# Antibody side chains at the surface of a Streptomyces CSD protein

The target is a CSD domain-containing protein from Streptomyces: MATGKVQQWDEAQGEGKIKEDQAGAQLEFSSQDLAQPTDRMTLRRGDKVQFRVDEPGHAADIEKA

The starting antibody Fv, numbered sequentially along each chain: VH: EVQLVQSGAEVKKPGASVKVSCKASGYTVTNYAMHWVRQAPGQGLEWIGYIYLKLDATTYRRKFQGRVTMTADTSTSTVYMELSSLRSEDTAVYYCARFSVDMDTDEESTYWGQGTLVTVSS VL: DVQVTQSPSSLSASVGDRVTITCRSSQSLLSSNGIPDISWYLHKPGKAPQLLIYEISNRASGVPDRFSGSGSGTDFTLTISSLQPEDFATYYCQQVGVGTLTFGQGTKVEIK

Predicted structure:
Amino acid sequence: MATGKVQQWDEAQGEGKIKEDQAGAQLEFSSQDLAQPTDRMTLRRGDKVQFRVDEPGHAADIEKA
Amino acid sequence: EVQLVQSGAEVKKPGASVKVSCKASGYTVTNYAMHWVRQAPGQGLEWIGYIYLKLDATTYRRKFQGRVTMTADTSTSTVYMELSSLRSEDTAVYYCARFSVDMDTDEESTYWGQGTLVTVSS
Amino acid sequence: DVQVTQSPSSLSASVGDRVTITCRSSQSLLSSNGIPDISWYLHKPGKAPQLLIYEISNRASGVPDRFSGSGSGTDFTLTISSLQPEDFATYYCQQVGVGTLTFGQGTKVEIK
């Protein structure tokens, strides 16, 4: 499990970016990667999240921390 | 306690390669990025790049791309930086470093190795 | 391709002086979708660099309150309110980009 903060969230398109905490790496995600689908409506820039890196540059199973 | 212990000083000829080790203790090495920074005599700090196993990521500053390779051996908690095609201007003290963010407080802390002098001379 | 430039490159000061060091970033506002992340380090010969300030103005643990950071946009400042004998060192600003780091060239603070 990795941690970071939401850097960008486009609710309409269901696309976003996370800045990973320890290296500042940018990771991409979509609404399908949210562990709780209802978070799509409440997710905001700056929210603390935990997630799994399933591919280089991509975050999955994203939960608000 | 977090500790980073580096391999000893090296003397190399131009065109050779050097591989510097950094043994981490007091934490799980895969959970944090390991950065490499060097300082040439009379010069400032120069960031080289990082390896971050949890993200399966390496990132190198452009000027080092193609000459630097970072690897890790998780069984010994050791990270390596190899710099090839050495030139006299690569003479520097090389540091490994962990730049950390505490997830609960957002407080930052840093841990540095003792430095490894690499001398490139003909 | 972010650059950070420190000013001055060196200075001479006496114990008790107020010292101000500046750091200018070439494009932090335009290249980042987040808050500018500027850190300040102290470095003495033969020792590892020491983190002083992170995220522009937060003092790292154990750092005396005579050290402070400020700034916005592309201009950032480290201030030492009353210089102490242990503060003679080289100071670096560091800009944390998205997945990259850049150090300034350093400011050497010497005894007058």
């Amino acid at each position: 499990m990795a941690t970071g903060k939401v850097q960008q969230w486009d609710e309409a398109q269901g696309e976003g970016k996370i800045k990973e905490d320890q290296a500042g790496a940018q990771l991409e995600f979509s609404s399908q990667d949210l562990a709780q689908p209802t978070d799509r409506m409440t997710l905001r820039r700056g929210d603390k999240v935990q997630f799994r890196v399933d591919e280089p540059g991509h975050a999955a199973d994203i939960e608000k921390a | 306690e977090v500790q980073l212990v580096q391999s000893g000083a090296e003397v190399k000829k131009p065109g050779a390669s050097v591989k510097v080790s950094c043994k981490a203790s007091g934490y799980t090495v895969t959970n944090y990025a390991m950065h490499w920074v060097r300082q040439a005599p009379g010069q400032g700090l120069e960031w080289i790049g990082y390896i971050y196993l949890k993200l399966d990521a390496t990132t190198y500053r452009r000027k080092f791309q193609g000459r630097v390779t970072m690897t890790a051996d998780t069984s010994t908690s050791t990270v390596y930086m190899e710099l090839s095609s050495l030139r006299s201007e690569d003479t520097a003290v090389y540091y490994c470093a962990r730049f950390s963010v505490d997830m609960d407080t957002d407080e930052e802390s840093t841990y540095w190795g003792q430095g490894t002098l690499v001398t490139v001379s003909s | 391709d972010v650059q950070v430039t420190q000013s001055p490159s060196s200075l001479s000061a006496s114990v008790g002086d107020r010292v101000t060091i500046t750091c200018r970033s070439s494009q932090s506002l335009l290249s980042s979708n987040g808050i500018p992340d500027i850190s300040w380090y102290l470095h003495k010969p033969g020792k590892a660099p020491q983190l002083l300030i992170y995220e522009i103005s937060n003092r790292a643990s154990g750092v005396p309150d005579r050290f402070s950071g400020s700034g916005s946009g592309t201009d950032f400042t480290l201030t030492i309110s009353s210089l102490q004998p242990e503060d003679f060192a080289t100071y670096y600003c560091q800009q944390v980009g998205v997945g990259t780091l850049t150090f300034g060239q350093g400011t050497k603070v010497e005894i007058k």

All structures and binding outcomes here are predictions from a modelled interface, not measurements.

## CDR-H2 and CDR-L1

What happens when heavy-chain Leu55Val and light-chain Asp37Gly shorten two side chains of the starting design, our first template? The leucine rests against target Glu20 and Val53, while the aspartate just grazes target Lys19.

Result: Computed binding goes down, and the template stays. The mutant cannot be placed reliably on the target. Lost reach is a plausible cause, but neither substitution can be blamed alone.

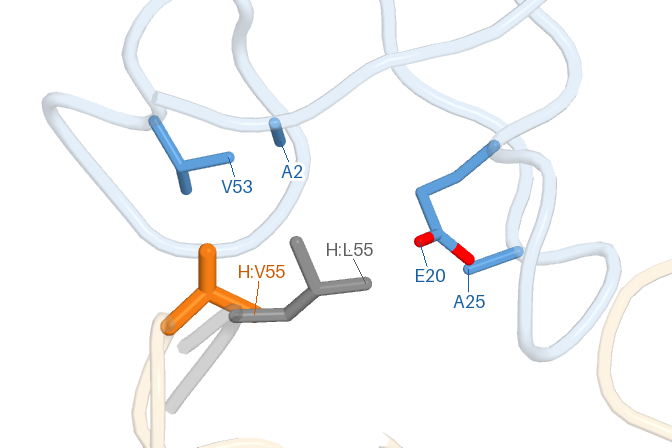
Heavy-chain Leu55Val is overlaid on the template's pose near target Glu20 and Val53, with the old side chain gray, the new one orange and target residues blue. The close-ups each come from a single predicted structure, whose polar contacts are dashed; the text goes by what most predictions agree on, which may be fewer bonds.

How much does a hydroxyl matter? Heavy-chain Tyr52Phe removes it from a tyrosine that hydrogen-bonds to target Glu20 and lies against Glu20, Gln22 and Ala23.

Result: This mutant comes out behind in the prediction and is dropped. Its pose is uncertain, but phenylalanine keeps the ring, so the missing hydrogen-bond donor is the likely cost.

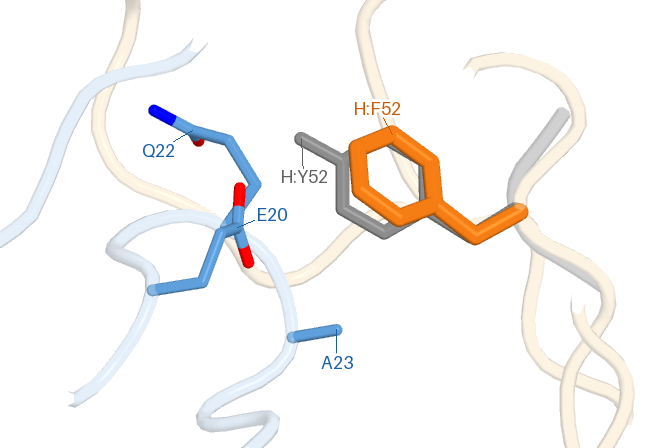
Heavy-chain Tyr52Phe is laid onto the template's pose beside target Glu20, Gln22 and Ala23.

What does light-chain Asp37Trp do, putting a large aromatic ring where a small acid skims target Lys19?

Result: Computed binding falls, so the aspartate remains. No dependable pose emerges. Both glycine and tryptophan remove a negative charge near the lysine, which may be what this position needs.

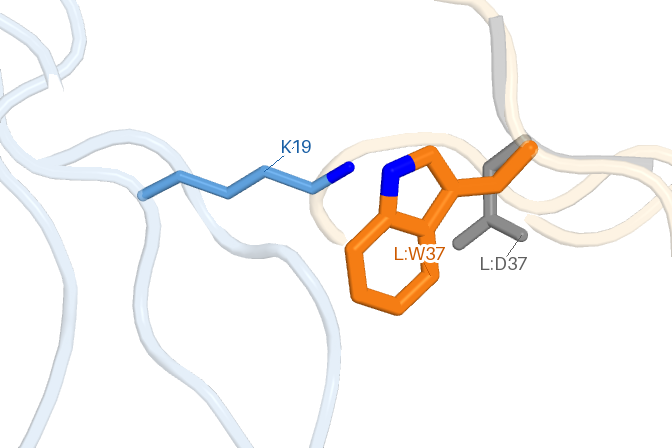
Light-chain Asp37Trp is superimposed on the template's pose near target Lys19.

Heavy-chain Lys54 donates a hydrogen bond to the backbone of target Met1. How does Lys54Trp fare?

Result: It falls behind in the prediction, and the template is unchanged. Perhaps a rigid ring cannot reach the backbone as a flexible amine does, though without a trustworthy pose that remains a guess.

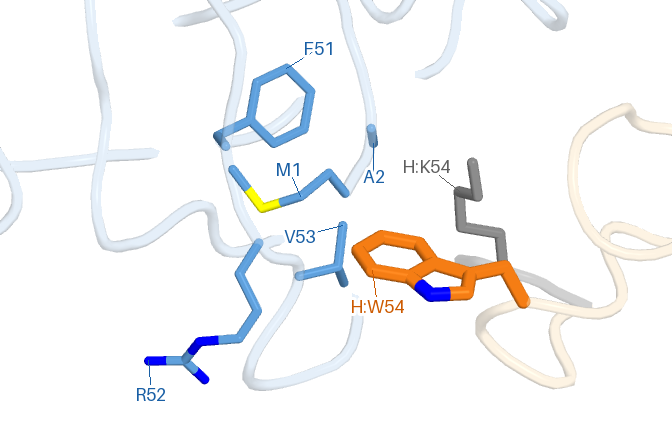
Heavy-chain Lys54Trp is overlaid on the template's pose near target Met1, Ala2 and Arg52.

## CDR-L3 and the strand around target Gln26

Light-chain Gly99 shares a backbone hydrogen bond with target Gly24. What follows from adding a methyl group with Gly99Ala?

Result: Computed binding goes up sharply, and this mutant becomes the template. The alanine's backbone bonds to that of target Gln26 instead, as does the backbone of light-chain Gly97. Light-chain Val98 gains contact with target Lys17, and heavy-chain Tyr50 shifts from target Ala23 to Ala25. Alanine is less flexible than glycine, so it probably favors a loop shape that pairs with this strand.

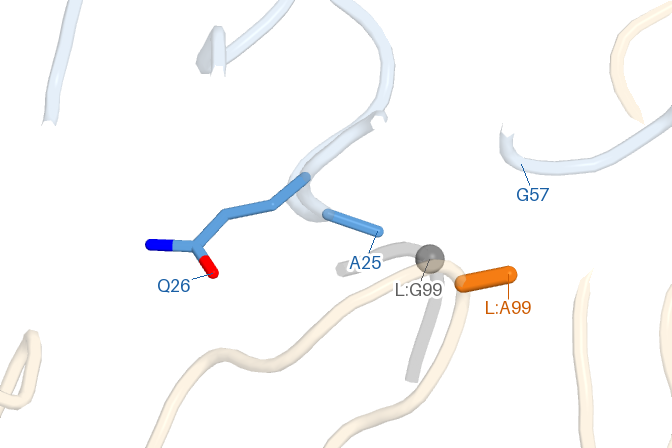
Light-chain Gly99Ala is shown near target Ala25, Gln26 and Gly57, with the old binder laid onto the new pose.

## Heavy-chain and light-chain loops together

Neither heavy-chain Asp104 nor light-chain Ser31 touches the target consistently. What if Asp104Glu and Ser31Leu enlarge them both?

Result: The pair comes out far behind in the prediction and is set aside. Yet the leucine makes a backbone hydrogen bond to target Gln8 and nestles against Gln8, Glu15, Gly16 and Lys17. The glutamate brushes target Lys48, and heavy-chain Met103 gains contact with target Thr3. These added contacts do not explain the loss.

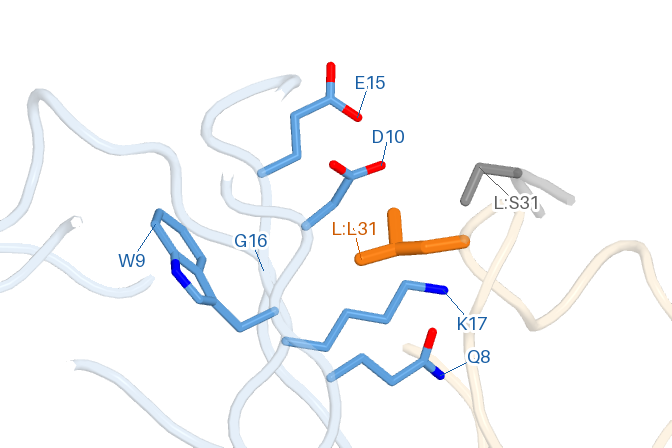
Light-chain Ser31Leu is shown with target Gln8, Glu15, Gly16 and Lys17.

Can polar side chains stand in for a ring and a branched hydrocarbon? Heavy-chain Tyr52Lys replaces the tyrosine bonded to target Glu20, and light-chain Val98Gln replaces a valine seated against target Lys17, Gln26, Leu27, Glu28 and Gly57.

Result: Computed binding drops steeply, and neither substitution is kept. The lysine forms a salt bridge with target Glu20, and light-chain Asp37 gains a hydrogen bond to target Gln7. However, the glutamine only skims target Gln26 and Glu28, heavy-chain Leu55 leaves target Glu20 and Val53, and heavy-chain Met103 leaves target Asp21. The new polar contacts apparently cannot repay the lost packing, though each substitution's share is unknown.

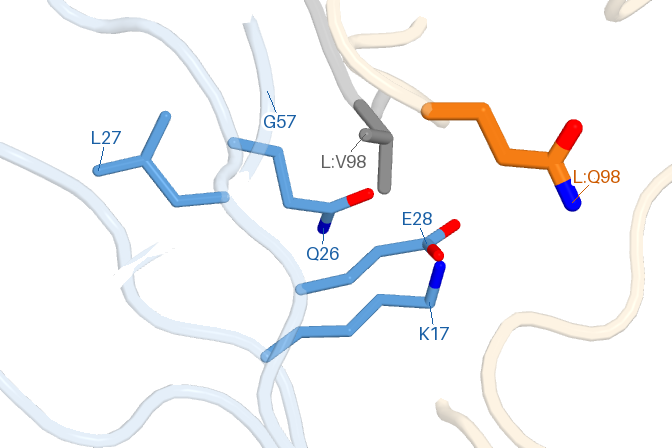
Light-chain Val98Gln appears among target Lys17, Gln26, Leu27, Glu28 and Gly57.

Suppose light-chain Ser31Leu is paired with heavy-chain Phe99Ile instead. The serine has no lasting partner, and the phenylalanine only brushes target Gln22, Ala23 and Gly24. Which way does the prediction move?

Result: The mutant comes out ahead, and both substitutions enter the template. The isoleucine makes a backbone-to-backbone hydrogen bond with target Gly24, while the leucine finds no steady contact in this model. Heavy-chain Met103 gains target Thr3, although heavy-chain Tyr50, Tyr52 and Leu55 lose their packing against target Ala25, Ala23 and Glu20, respectively. Removing the ring may let the backbone approach more closely, but the credit belongs to the pair.

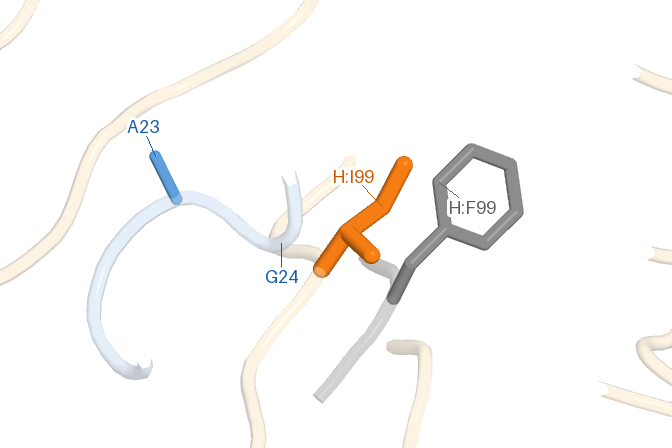
Heavy-chain Phe99Ile is shown beside target Ala23 and Gly24.

## Along CDR-H3

Next door, heavy-chain Ser100 lightly touches target Asp21. What does the bulkier Ser100Leu bring?

Result: Computed binding goes down a long way, so the serine stays. There is no reliable pose to inspect, but leucine could crowd a stretch where the two backbones run close together.

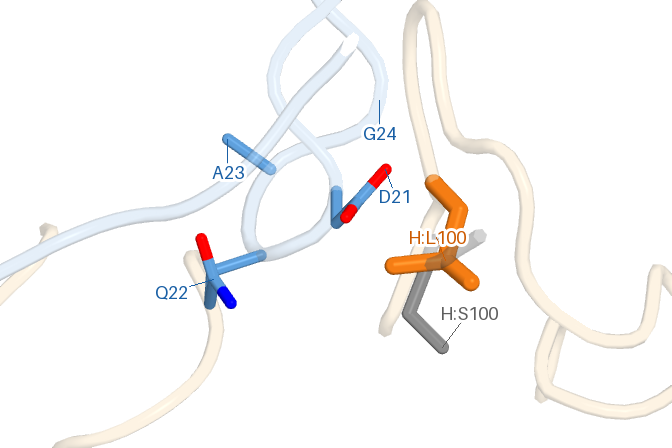
Heavy-chain Ser100Leu is laid onto the template's pose near target Asp21, Gln22, Ala23 and Gly24.

In the current template, heavy-chain Asp104 has a backbone hydrogen bond to target Lys48. How does Asp104Glu do as a single substitution here?

Result: It comes out ahead in the prediction and is carried forward. The glutamate only grazes target Lys48, so the contacts leave the gain unexplained. This mutant differs from the earlier Asp104Glu and Ser31Leu pair only by heavy-chain Phe99Ile, which suggests that the isoleucine changes how well those substitutions are accommodated.

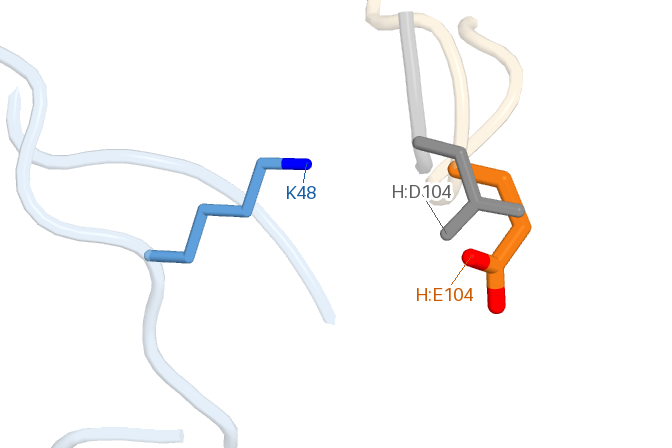
Heavy-chain Asp104Glu is shown with target Lys48.

Heavy-chain Glu108 forms a salt bridge with target Lys19. Does it matter if Glu108Asp holds the same charge on a side chain one carbon shorter?

Result: Computed binding falls heavily, and the glutamate is retained. The aspartate has no consistent target contact, and the antibody adopts a different pose. The salt bridge probably depends on the longer reach.

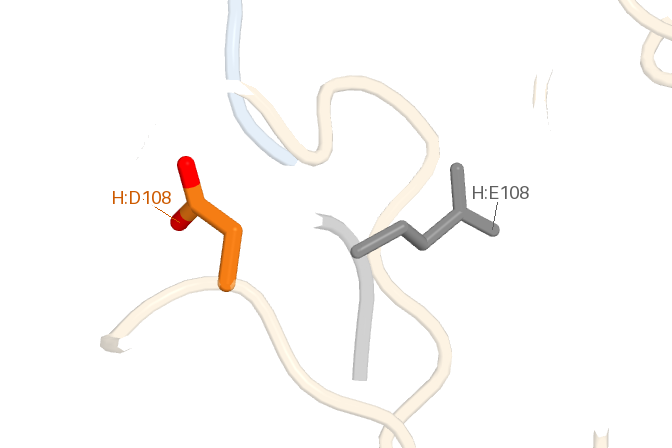
Heavy-chain Glu108Asp is shown with the old binder laid onto the new pose and no target residue close enough to draw.

## CDR-H2, CDR-L1 and CDR-L2

What comes of removing a methyl group with heavy-chain Thr58Ser, where the threonine just reaches target Pro56?

Result: The prediction is about level, and the template keeps threonine. Serine makes the same glancing contact, so the methyl seems to contribute little. Elsewhere, light-chain Leu31 loses contact with target Gly16 at no evident cost.

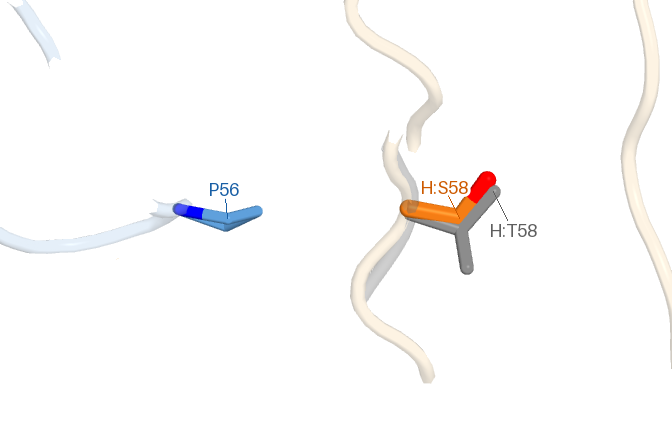
Heavy-chain Thr58Ser is shown next to target Pro56.

In this template, light-chain Leu31 lies against target Gln8, Glu15, Gly16 and Lys17, and light-chain Glu55 forms salt bridges with target Lys5 and Lys19. What do Leu31Pro and Glu55Arg do together?

Result: The mutant lands far behind in the prediction, with no settled pose, and is discarded. Arginine would be expected to repel the lysines, and proline may distort its loop and give up packing. Either or both could be responsible.

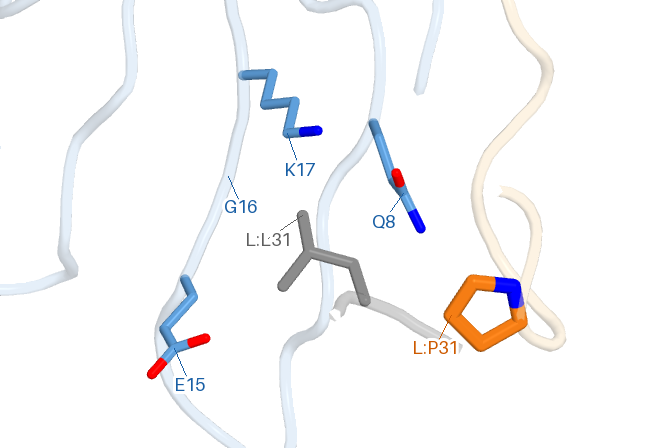
Light-chain Leu31Pro is overlaid on the template's pose by target Gln8, Glu15, Gly16 and Lys17.

## The CDR3 backbones

Heavy-chain Met103 leans on target Thr3 and hydrogen-bonds through its backbone to target Lys48. How does this loop respond to Met103Pro?

Result: Computed binding hardly moves, and methionine stays in the template. Proline keeps the backbone bond while losing the contact with target Thr3, suggesting that the methionine side chain adds little.

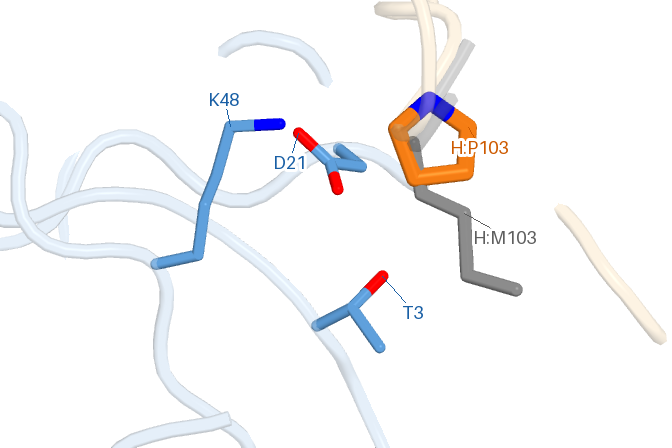
Heavy-chain Met103Pro appears with target Thr3, Asp21 and Lys48.

Heavy-chain Val101 rests on target Asp21 and pairs with its backbone, while light-chain Ala99 pairs with the backbone of target Gln26. What is the effect of combining Val101Thr with Ala99Leu?

Result: Computed binding goes down sharply, and the template stands. The pose changes: the threonine merely skims target Lys5 and Lys19, and the leucine sits against target Glu20 and Gln22. Losing both backbone pairings is the likely cost, whether it stems from the added polarity, the added bulk or both.

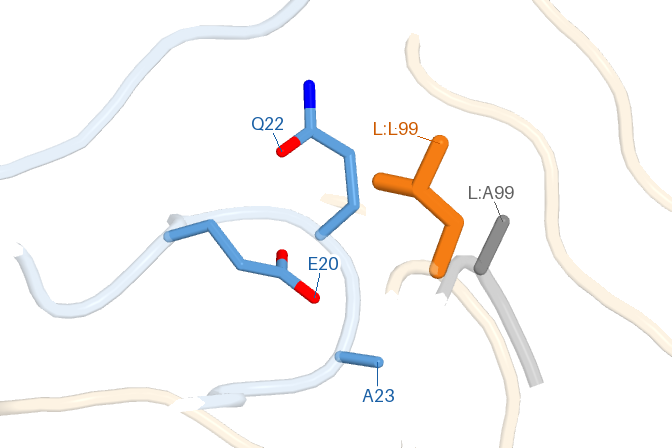
Light-chain Ala99Leu is shown near target Glu20, Gln22 and Ala23, with the old binder laid onto the new pose.

## The whole interface

The best design of the series carries heavy-chain Phe99Ile and Asp104Glu with light-chain Ser31Leu and Gly99Ala. It comes out far ahead of the start in the prediction, and its interface is modelled with confidence.

Its sequence: VH: EVQLVQSGAEVKKPGASVKVSCKASGYTVTNYAMHWVRQAPGQGLEWIGYIYLKLDATTYRRKFQGRVTMTADTSTSTVYMELSSLRSEDTAVYYCARISVDMETDEESTYWGQGTLVTVSS VL: DVQVTQSPSSLSASVGDRVTITCRSSQSLLLSNGIPDISWYLHKPGKAPQLLIYEISNRASGVPDRFSGSGSGTDFTLTISSLQPEDFATYYCQQVGVATLTFGQGTKVEIK

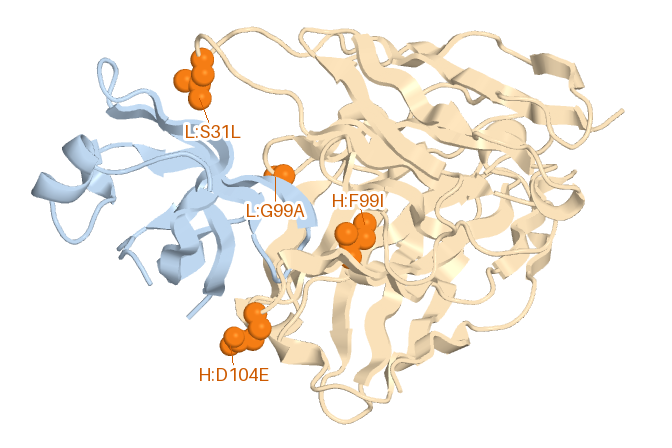
The final complex shows the target in pale blue and the binder in pale orange, with side chains that differ from the start as orange spheres.

What, then, does this target want? The predictions favor backbone pairing along target residues 21 to 26. Heavy-chain Val101, Ala33 and Ile99 bond to target Asp21, Gln22 and Gly24, respectively, and light-chain Gly97 and Ala99 bond to target Gln26. Side chains seem to matter here by shaping the loops: alanine is preferred to glycine at light-chain 99, isoleucine to phenylalanine at heavy-chain 99, and serine to leucine at heavy-chain 100.

Around that core, the models favor acids that reach the target's lysines. Heavy-chain Glu108 and light-chain Asp37 meet target Lys19, light-chain Glu55 meets target Lys5 and Lys19, and heavy-chain Asp106 meets target Lys48. They also favor tyrosine at heavy-chain 52, offering its hydroxyl to target Glu20, and lysine over tryptophan at heavy-chain 54. Nonpolar packing comes from heavy-chain Leu55 and light-chain Leu31 and Val98, although these positions are varied only in pairs. Heavy-chain 58 and 103 appear more forgiving.

The predictions argue against shortening or removing the acids around target Lys19, trading packed side chains for polar ones, and adding large side chains where the backbones meet.